Researcher: The site on this CoA-binding domain-containing protein mixes charged side chains with a tyrosine, a proline and a hydrophobic stretch of helix. How can a nanobody cover the greasy parts while satisfying the polar ones?

The target is: MKTLVIGATTNKERYAYKAIHSLVDKSHQVVAIGVKPGMALDVIIETEKLPFKGIDTVTLYINPKVQQEYYEYIVSLHPRRVIFNPGTENPEFYSILEKNNIQYEVACTLVLLATNQY

The starting nanobody, numbered sequentially along its chain, is: EVQLVESGGGLVQPGGSLRLSCAASGFTFEILEMAWYRQAPGKGRELVAGIFDTGFITYADSVKGRFTISRDNAKNTLYLQMNSLRPEDTAVYYCAALTLIRSGRLRAEMYWGQGTLVTVSS

Structure prediction before any mutation:
Amino acid sequence: MKTLVIGATTNKERYAYKAIHSLVDKSHQVVAIGVKPGMALDVIIETEKLPFKGIDTVTLYINPKVQQEYYEYIVSLHPRRVIFNPGTENPEFYSILEKNNIQYEVACTLVLLATNQY
Amino acid sequence: EVQLVESGGGLVQPGGSLRLSCAASGFTFEILEMAWYRQAPGKGRELVAGIFDTGFITYADSVKGRFTISRDNAKNTLYLQMNSLRPEDTAVYYCAALTLIRSGRLRAEMYWGQGTLVTVSS
């Protein structure tokens, strides 16, 4: 499953970094967007909203205020689902996703991976 | 060997209180979150409350304002203070630990205790 991580970072103390590692360990394809360029594992962190193809899952590590600039972009990718990790919950975005027939899940990505629910 | 051992369950009347404890031992890996889950008869296991290594705390909506999660790092013990208990809180309560294990790459794993029964009934 191809996953877009938004809020990616090279800081190994951050949950987004840990999520990229765990996604790759479980043989998921990963693409990443963050505020600073770099690499997490072998995954390039892009700073632009690139038109990625075939995105199954978008997992969010950005707060609701930052999410506002991503609404149209994420809808344009038309993923099967968007995951809202702890601290990223956004009822406004839930409504937008529902209107566009995109599923969402309020969950910790690391827990989903650890329990084979991803 | 990794162990999570819950205690403090029991029978209590509606409106009563219980305090659950979970003693963690044998962890040589990084623990990202410790949490309480519960499972009522015939239902799936659901998150009740979690506390992350960053100090971030989450609660299920059904328990907010009534339950308090806390952690004593010195004793390696997780607590759940349950107040204003309702019959719908009846379940087996499980302690869980979300970990990162280095087995080549970093891998997220979940460890579970055996559970402690909480029954809320008049």
């Amino acid at each position: 499953m191809k996953t877009l991580v938004i809020g990616a970072t090279t800081n190994k103390e951050r949950y987004a970094y840990k999520a990229i590692h765990s996604l790759v360990d479980k043989s998921h394809q990963v693409v990443a967007i963050g505020v600073k360029p770099g690499m997490a594992l072998d995954v390039i962190i892009e700073t632009e909203k690139l038109p990625f193809k075939g995105i199954d899952t978008v997992t969010l590590y950005i707060n609701p205020k930052v999410q506002q600039e991503y609404y149209e972009y994420i809808v344009s990718l038309h993923p099967r689902r968007v995951i809202f990790n702890p601290g990223t919950e956004n009822p406004e975005f839930y409504s937008i996703l529902e209107k566009n027939n995109i599923q969402y899940e309020v969950a910790c990505t690391l827990v989903l991976l650890a329990t084979n629910q991803y | 060997e990794v162990q999570l051992v819950e205690s403090g369950g029991g029978l209590v009347q509606p409106g009563g209180s219980l305090r659950l404890s979970c003693a963690a031992s044998g962890f040589t890996f990084e623990i990202l979150e410790m949490a309480w889950y519960r499972q009522a008869p015939g239902k799936g296991r659901e998150l009740v409350a979690g506390i992350f290594d960053t100090g971030f705390i989450t609660y299920a909506d059904s328990v907010k304002g009534r339950f308090t999660i806390s952690r004593d790092n010195a004793k390696n013990t997780l607590y759940l203070q349950m107040n204003s208990l309702r019959p719908e809180d009846t379940a087996v309560y499980y302690c869980a630990a979300l970990t990162l294990i280095r087995s080549g790459r970093l891998r997220a794993e979940m460890y579970w205790g055996q559970g402690t029964l909480v029954t809320v009934s008049s």

Modeller: All structures and binding outcomes here are computed, and none is measured. Initially, binder Leu32, Phe52 and Asp53 gather around target Tyr15, while binder Glu30 pairs with target Lys18. CDR2 covers target Pro86 and Gly87, and CDR3 lies across the target helices bearing His21 and Leu110.

Researcher: After changing phenylalanine 52 to methionine, leucine 106 to threonine and alanine 108 to leucine, does the nanobody bind more or less avidly?

Modeller: Far less avidly, the prediction says. The original residues touch target Tyr15 and Pro86, His21, and Leu110 respectively. The variant has no reliable placement, so blame cannot be divided.

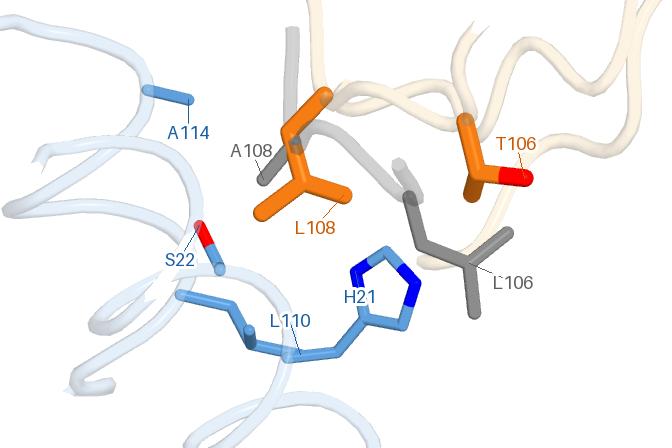
Alanine 108 to leucine and leucine 106 to threonine near target His21 and Leu110, with old side chains gray, new ones orange and target residues blue. The close-ups each come from a single predicted structure, whose polar contacts are dashed; the discussion ignores those that don't recur across predictions.

Researcher: Does leucine 98 to phenylalanine, with arginine 107 to serine, impair binding?

Modeller: Yes, predicted binding is severely impaired. In CDR3, Leu98 rests against target Leu110 and Val111, and Arg107 against target Asp25. A ring might crowd that hydrophobic patch, but the new pose is too uncertain to tell.

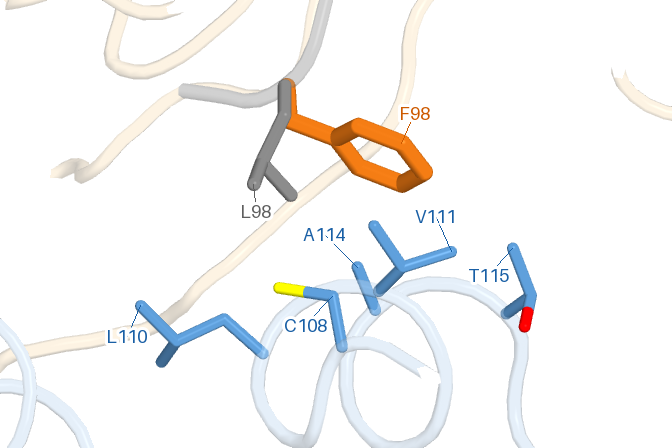
Leucine 98 to phenylalanine, overlaid on the earlier pose, near target Leu110 and Val111.

Researcher: Say we change arginine 105 to histidine and arginine 107 to leucine. Gain, loss or no real change?

Modeller: No real change is predicted. Both arginines lie against target Asp25. Leu107 lets go, but His105 and the binder's Leu106 backbone hydrogen-bond to that aspartate, perhaps compensating. The starting design remains the running best.

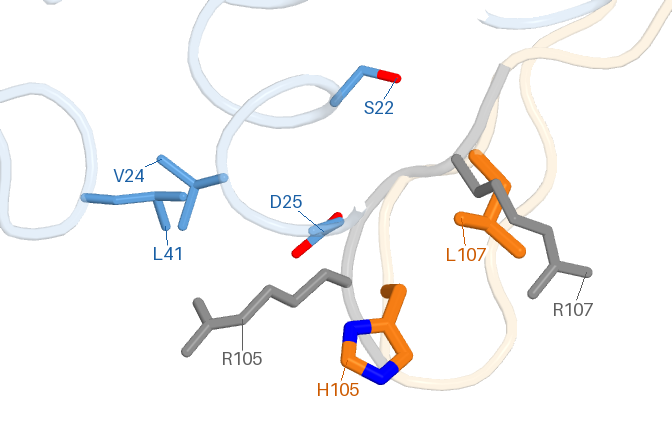
Arginine 105 to histidine and arginine 107 to leucine near target Asp25.

Researcher: What is the expected outcome of leucine 106 to glutamine with arginine 107 to valine?

Modeller: Probably unchanged binding, so neither is kept. Gln106 still touches target His21, adding a hydrogen bond there and backbone bonds to target Ser22 and Asp25, while Val107 loses contact. Such bonds may gain little because they replace bonds to water.

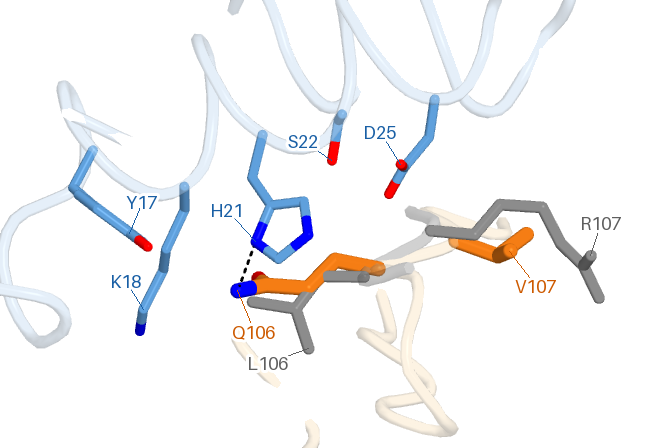
Leucine 106 to glutamine and arginine 107 to valine near target His21, Ser22 and Asp25.

Researcher: Is phenylalanine 56 to histidine, with arginine 107 to histidine, an improvement over the running best?

Modeller: Yes, a predicted improvement, and both carry forward. In CDR2, His56 keeps target Pro86 but loses Gly87, and His107 still meets target Asp25. A more polar ring may suit the loop near target Glu89, though the contacts don't explain the gain.

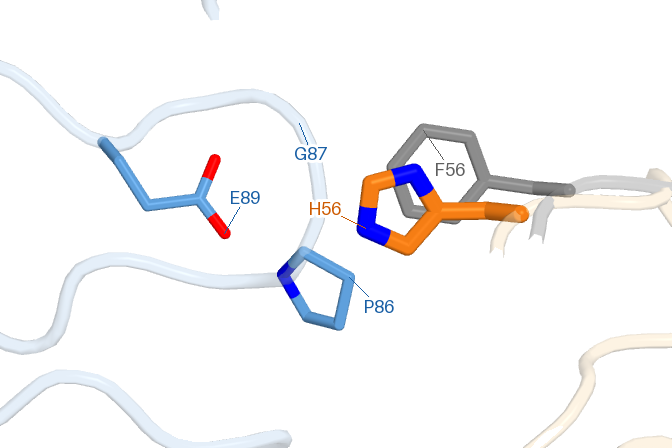
Phenylalanine 56 to histidine near target Pro86, Gly87 and Glu89.

Researcher: If the running best acquires leucine 32 to glutamine and phenylalanine 52 to tryptophan, which way does binding move?

Modeller: Sharply downward in the prediction, with no dependable pose. CDR1's Leu32 lies against target Tyr15 and Lys18, and Phe52 against target Tyr15, Pro86 and now Cys108. Added polarity or bulk could disturb this fit around the tyrosine.

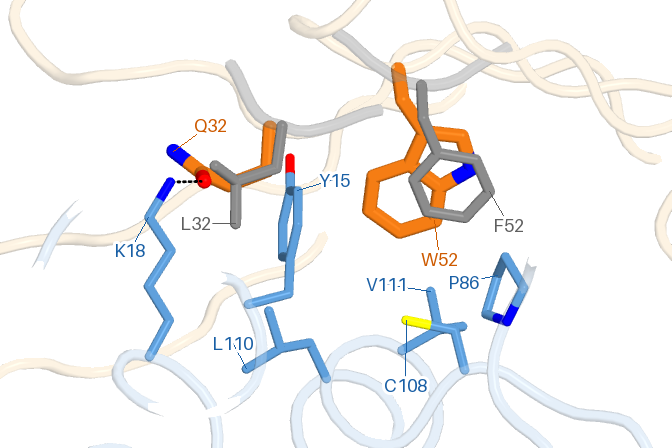
Phenylalanine 52 to tryptophan and leucine 32 to glutamine near target Tyr15, Lys18 and Pro86.

Researcher: After leucine 106 to proline and histidine 107 back to arginine, is binding more or less avid?

Modeller: Much less avid, as modelled. Pro106 keeps the contact with target His21, but Arg107 only grazes target Ser22 and Asp25. Binder Arg102 also approaches target Lys18, a possible repulsion. These modest shifts don't fully explain the drop.

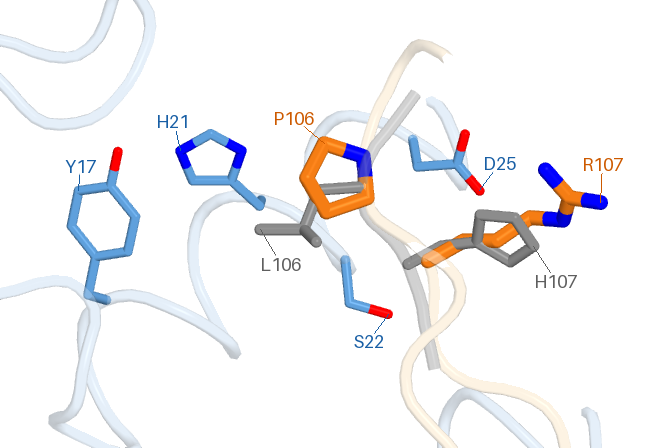
Leucine 106 to proline and histidine 107 to arginine near target His21 and Asp25.

Researcher: Do phenylalanine 52 to histidine, threonine 58 to valine and arginine 105 to isoleucine impair binding?

Modeller: Yes, heavy impairment is predicted, and no clear pose emerges. Thr58 only brushes target Pro86, so likelier causes are a polar ring in Phe52's hydrophobic setting or a greasy isoleucine facing target Asp25.

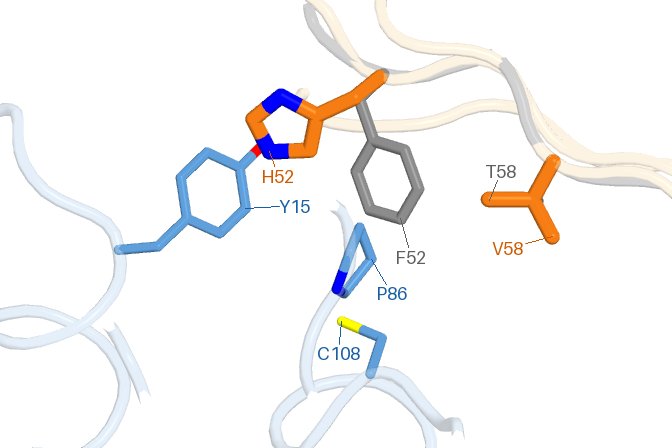
Phenylalanine 52 to histidine and threonine 58 to valine, overlaid on the earlier pose, near target Tyr15 and Pro86.

Researcher: Suppose we introduce phenylalanine 52 to asparagine and glutamate 109 to aspartate. Gain, loss or neither?

Modeller: A large computed loss, without a trustworthy placement. Glu109 hardly reaches target Ala114, which points suspicion at Asn52: a small amide would poorly replace the nonpolar surface against target Tyr15, Pro86 and Cys108.

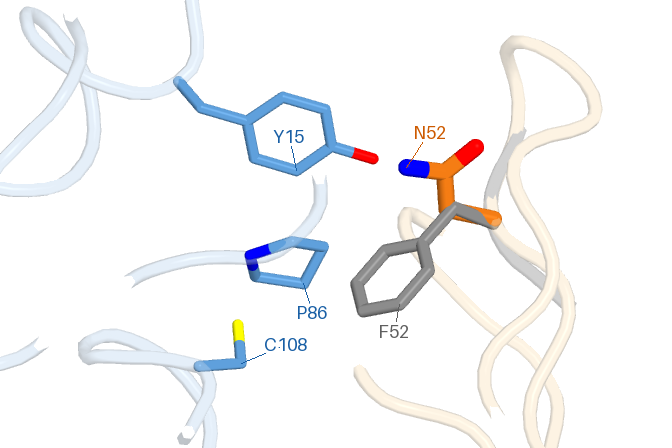
Phenylalanine 52 to asparagine near target Tyr15, Pro86 and Cys108.

Researcher: What should we expect from glutamate 30 to tyrosine with arginine 105 to asparagine?

Modeller: Greatly diminished binding is expected. Tyr30 removes a like-charge approach to target Glu13 but forfeits the salt bridge to target Lys18. Asn105 hydrogen-bonds to target Asp25, while binder His107 leaves it. The lost bridge is a plausible cause, though not isolated.

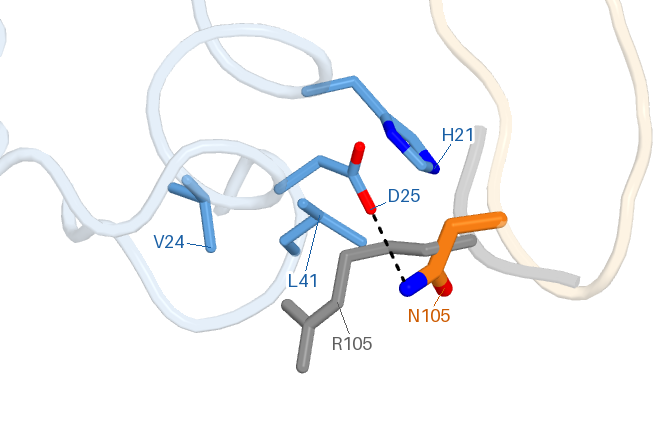
Arginine 105 to asparagine near target His21 and Asp25.

Researcher: Does leucine 100 to tryptophan, with leucine 106 to proline, improve on the running best?

Modeller: Yes, predicted binding improves, and both are kept. Leu100 reaches only target Lys18, whereas the broad Trp100 ring spans Lys18 and His21. Pro106 adds a backbone hydrogen bond to that histidine. Binder His56 gains hydrogen bonds to target Glu89 and the Gly87 backbone, and binder Arg102 pairs with target Glu13, though binder His107 and Ala108 lose packing. Since proline also appears in an earlier losing step, its value may depend on its neighbours.

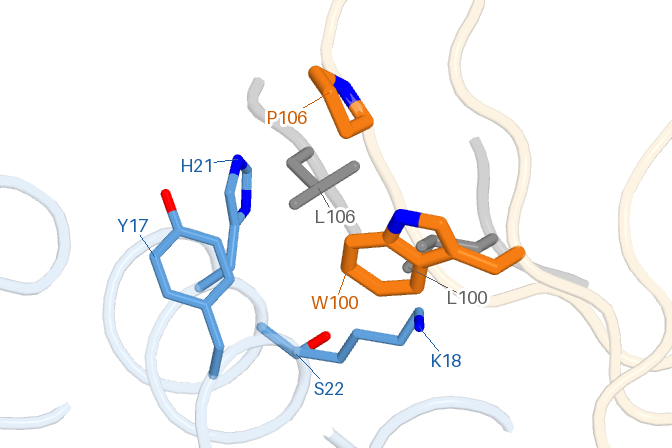
Leucine 106 to proline and leucine 100 to tryptophan near target Lys18 and His21.

Researcher: With leucine 32 to tryptophan, phenylalanine 52 to leucine and proline 106 to aspartate, does it bind more or less avidly?

Modeller: Far less avidly, by prediction, and its position becomes uncertain. Trp32 might crowd target Tyr15 and Lys18, Leu52 offers less surface, and Asp106 brings negative charge to the target helix carrying His21 and Asp25. Their effects are inseparable here.

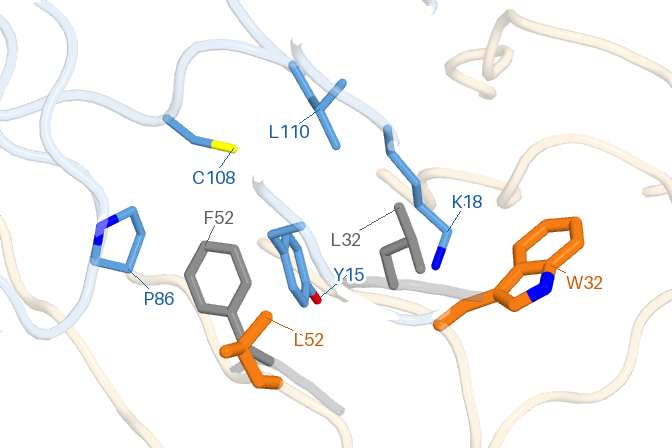
Phenylalanine 52 to leucine and leucine 32 to tryptophan, overlaid on the earlier pose, near target Tyr15 and Lys18.

Researcher: Is binding impaired by leucine 98 to isoleucine, arginine 102 to asparagine and methionine 110 to valine?

Modeller: Yes, modelled binding suffers greatly. Ile98 holds target Val111 but loses Leu110, Asn102 drops the bridge to target Glu13, and binder Val110 touches target Ala114 instead of Thr115. Binder His56 also loses its bond to target Gly87. Side chains branching near the backbone may cover this helix less well.

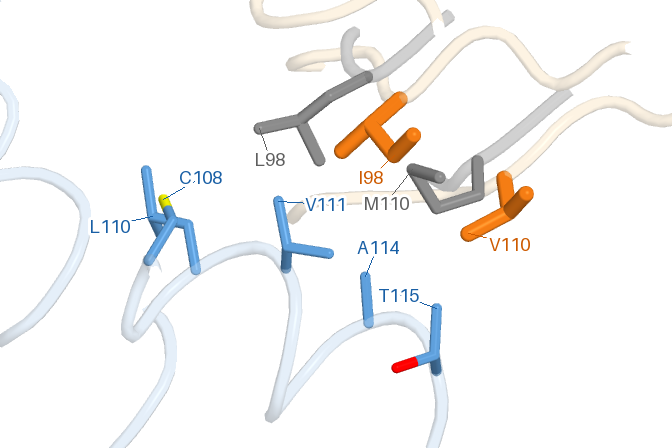
Leucine 98 to isoleucine and methionine 110 to valine near target Leu110, Val111 and Thr115.

Researcher: Say we make aspartate 53 to asparagine and arginine 105 to serine. Gain, loss or no real change?

Modeller: A large predicted loss, leaving no credible pose. In the running best, Asp53 hydrogen-bonds to target Tyr15 and Arg105 forms a salt bridge with target Asp25. An amide accepts hydrogen bonds more weakly, and serine cannot pair charges, so either could matter.

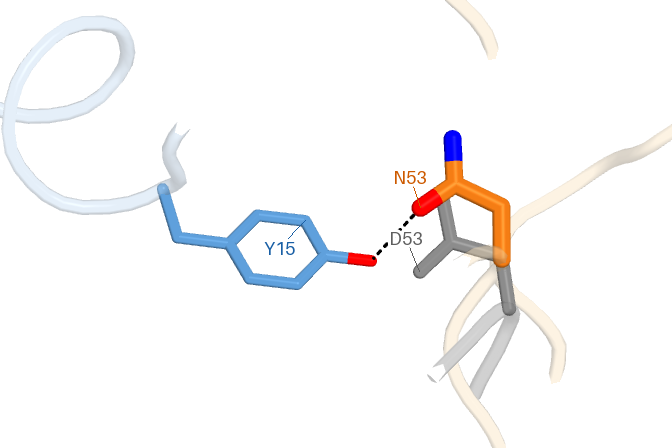
Aspartate 53 to asparagine near target Tyr15.

Researcher: What is the expected outcome of phenylalanine 29 to aspartate, alanine 108 to proline and glutamate 109 to lysine?

Modeller: Improved binding is expected, and all three join the running best. Ala108 merely skims target Ser22, Leu110 and Ala114, whereas Pro108 nestles against them, perhaps also stiffening CDR3. Position 29 makes no lasting contact either way, and Lys109 just brushes target Ala114. Proline offers the visible explanation, but the others may contribute.

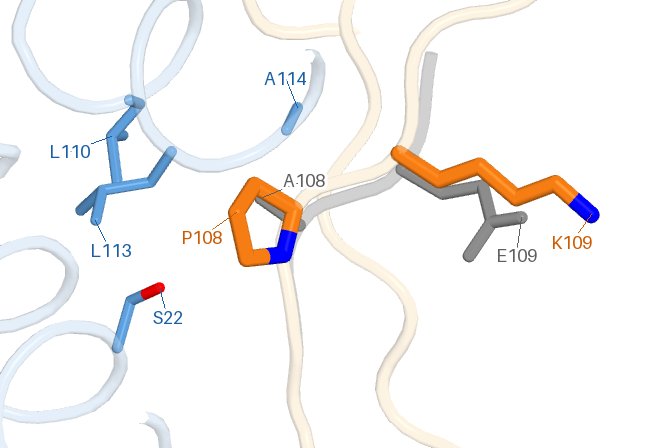
Alanine 108 to proline and glutamate 109 to lysine near target Ser22, Leu110 and Ala114.

Researcher: Is phenylalanine 52 to leucine, with arginine 102 to histidine, an improvement?

Modeller: No, it's predicted to be on par, and isn't kept. Leu52 retains target Tyr15 and Pro86 without Cys108, suggesting that aromaticity is dispensable here. His102 sheds both attraction to target Glu13 and repulsion from Lys18. Binder Thr58 replaces His56 in hydrogen-bonding to target Glu89.

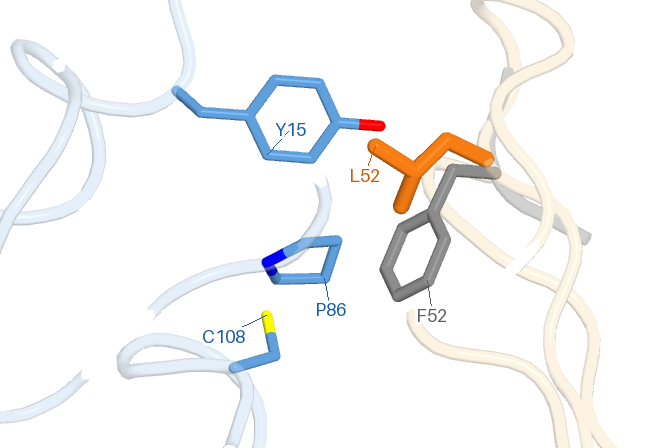
Phenylalanine 52 to leucine near target Tyr15, Pro86 and Cys108.

Researcher: If the running best takes histidine 56 to tyrosine, threonine 58 to asparagine and proline 108 to alanine, where does binding move?

Modeller: Downward, the prediction suggests. Tyr56 still hydrogen-bonds to target Glu89 but not to the Gly87 backbone, and Asn58 loses a faint touch on that glutamate. Ala108 keeps only target Leu110, and binder Phe52 leaves target Cys108. This fits a role for His56 and Pro108 without separating them.

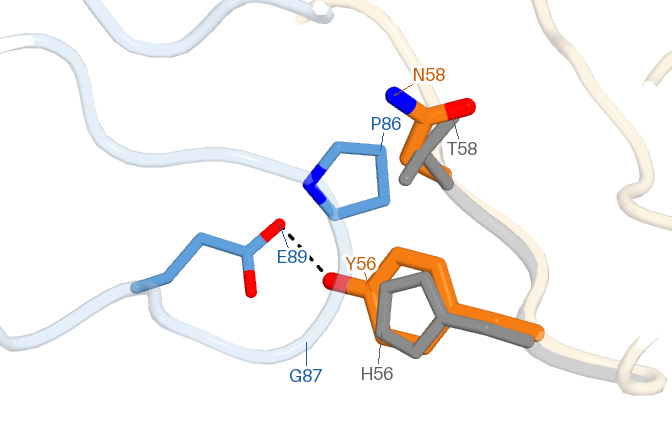
Histidine 56 to tyrosine and threonine 58 to asparagine near target Gly87 and Glu89.

Researcher: After leucine 32 to alanine, leucine 98 to threonine and methionine 110 to valine, is binding more or less avid?

Modeller: Much less avid, as computed. Ala32 keeps target Tyr15 but loses Lys18, Thr98 loses target Leu110, and Val110 adds target Ala114 to Thr115. The binder's Glu30 salt bridge and Pro106 backbone bond also vanish, so smaller side chains seem to loosen the wider interface.

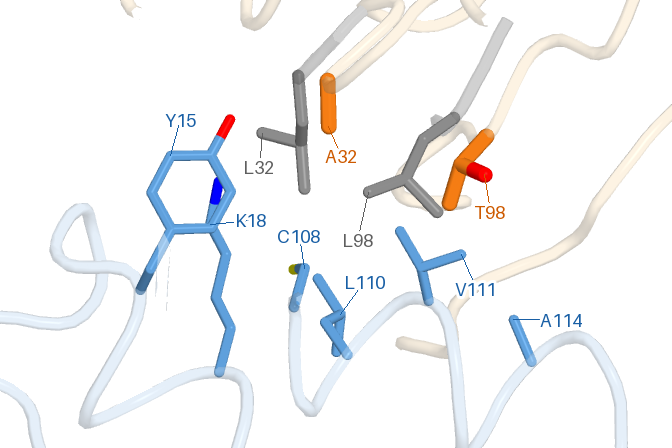
Leucine 32 to alanine and leucine 98 to threonine near target Tyr15, Lys18 and Leu110.

Researcher: Which design is best overall?

Modeller: The one carrying Asp29, His56, Trp100, Pro106, His107, Pro108 and Lys109. It is predicted to bind far better than the start, with a confidently modelled interface.

Its sequence is: EVQLVESGGGLVQPGGSLRLSCAASGFTDEILEMAWYRQAPGKGRELVAGIFDTGHITYADSVKGRFTISRDNAKNTLYLQMNSLRPEDTAVYYCAALTWIRSGRPHPKMYWGQGTLVTVSS

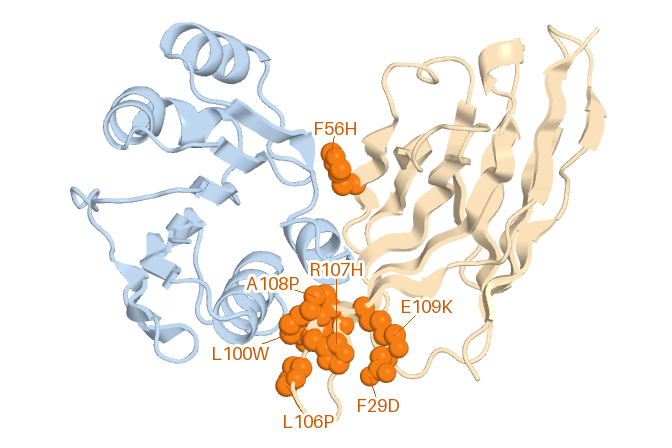
The final complex, with the target pale blue, the binder pale orange and side chains differing from the start as orange spheres.

Researcher: What does this target want from a binder?

Modeller: The predictions favor enclosing target Tyr15 with binder Leu32, a hydrogen-bond acceptor in Asp53, and a moderately sized hydrophobe, phenylalanine or leucine, at 52. Binder His56 suits the target's Pro86 to Glu89 loop by combining packing with hydrogen bonds. In CDR3, they favor a broad ring at 100 over target Lys18 and His21, prolines at 106 and 108 alongside it, and Leu98 and Met110 against the hydrophobic helix. Binder Glu30 and Arg105 complement target Lys18 and Asp25, though histidine can serve at 105 in one setting.

Because the changes come in groups, the warnings are inferences: avoid polar or oversized residues at 52, reshaping the leucines at 32 and 98, and removing the charges at 30 and 53.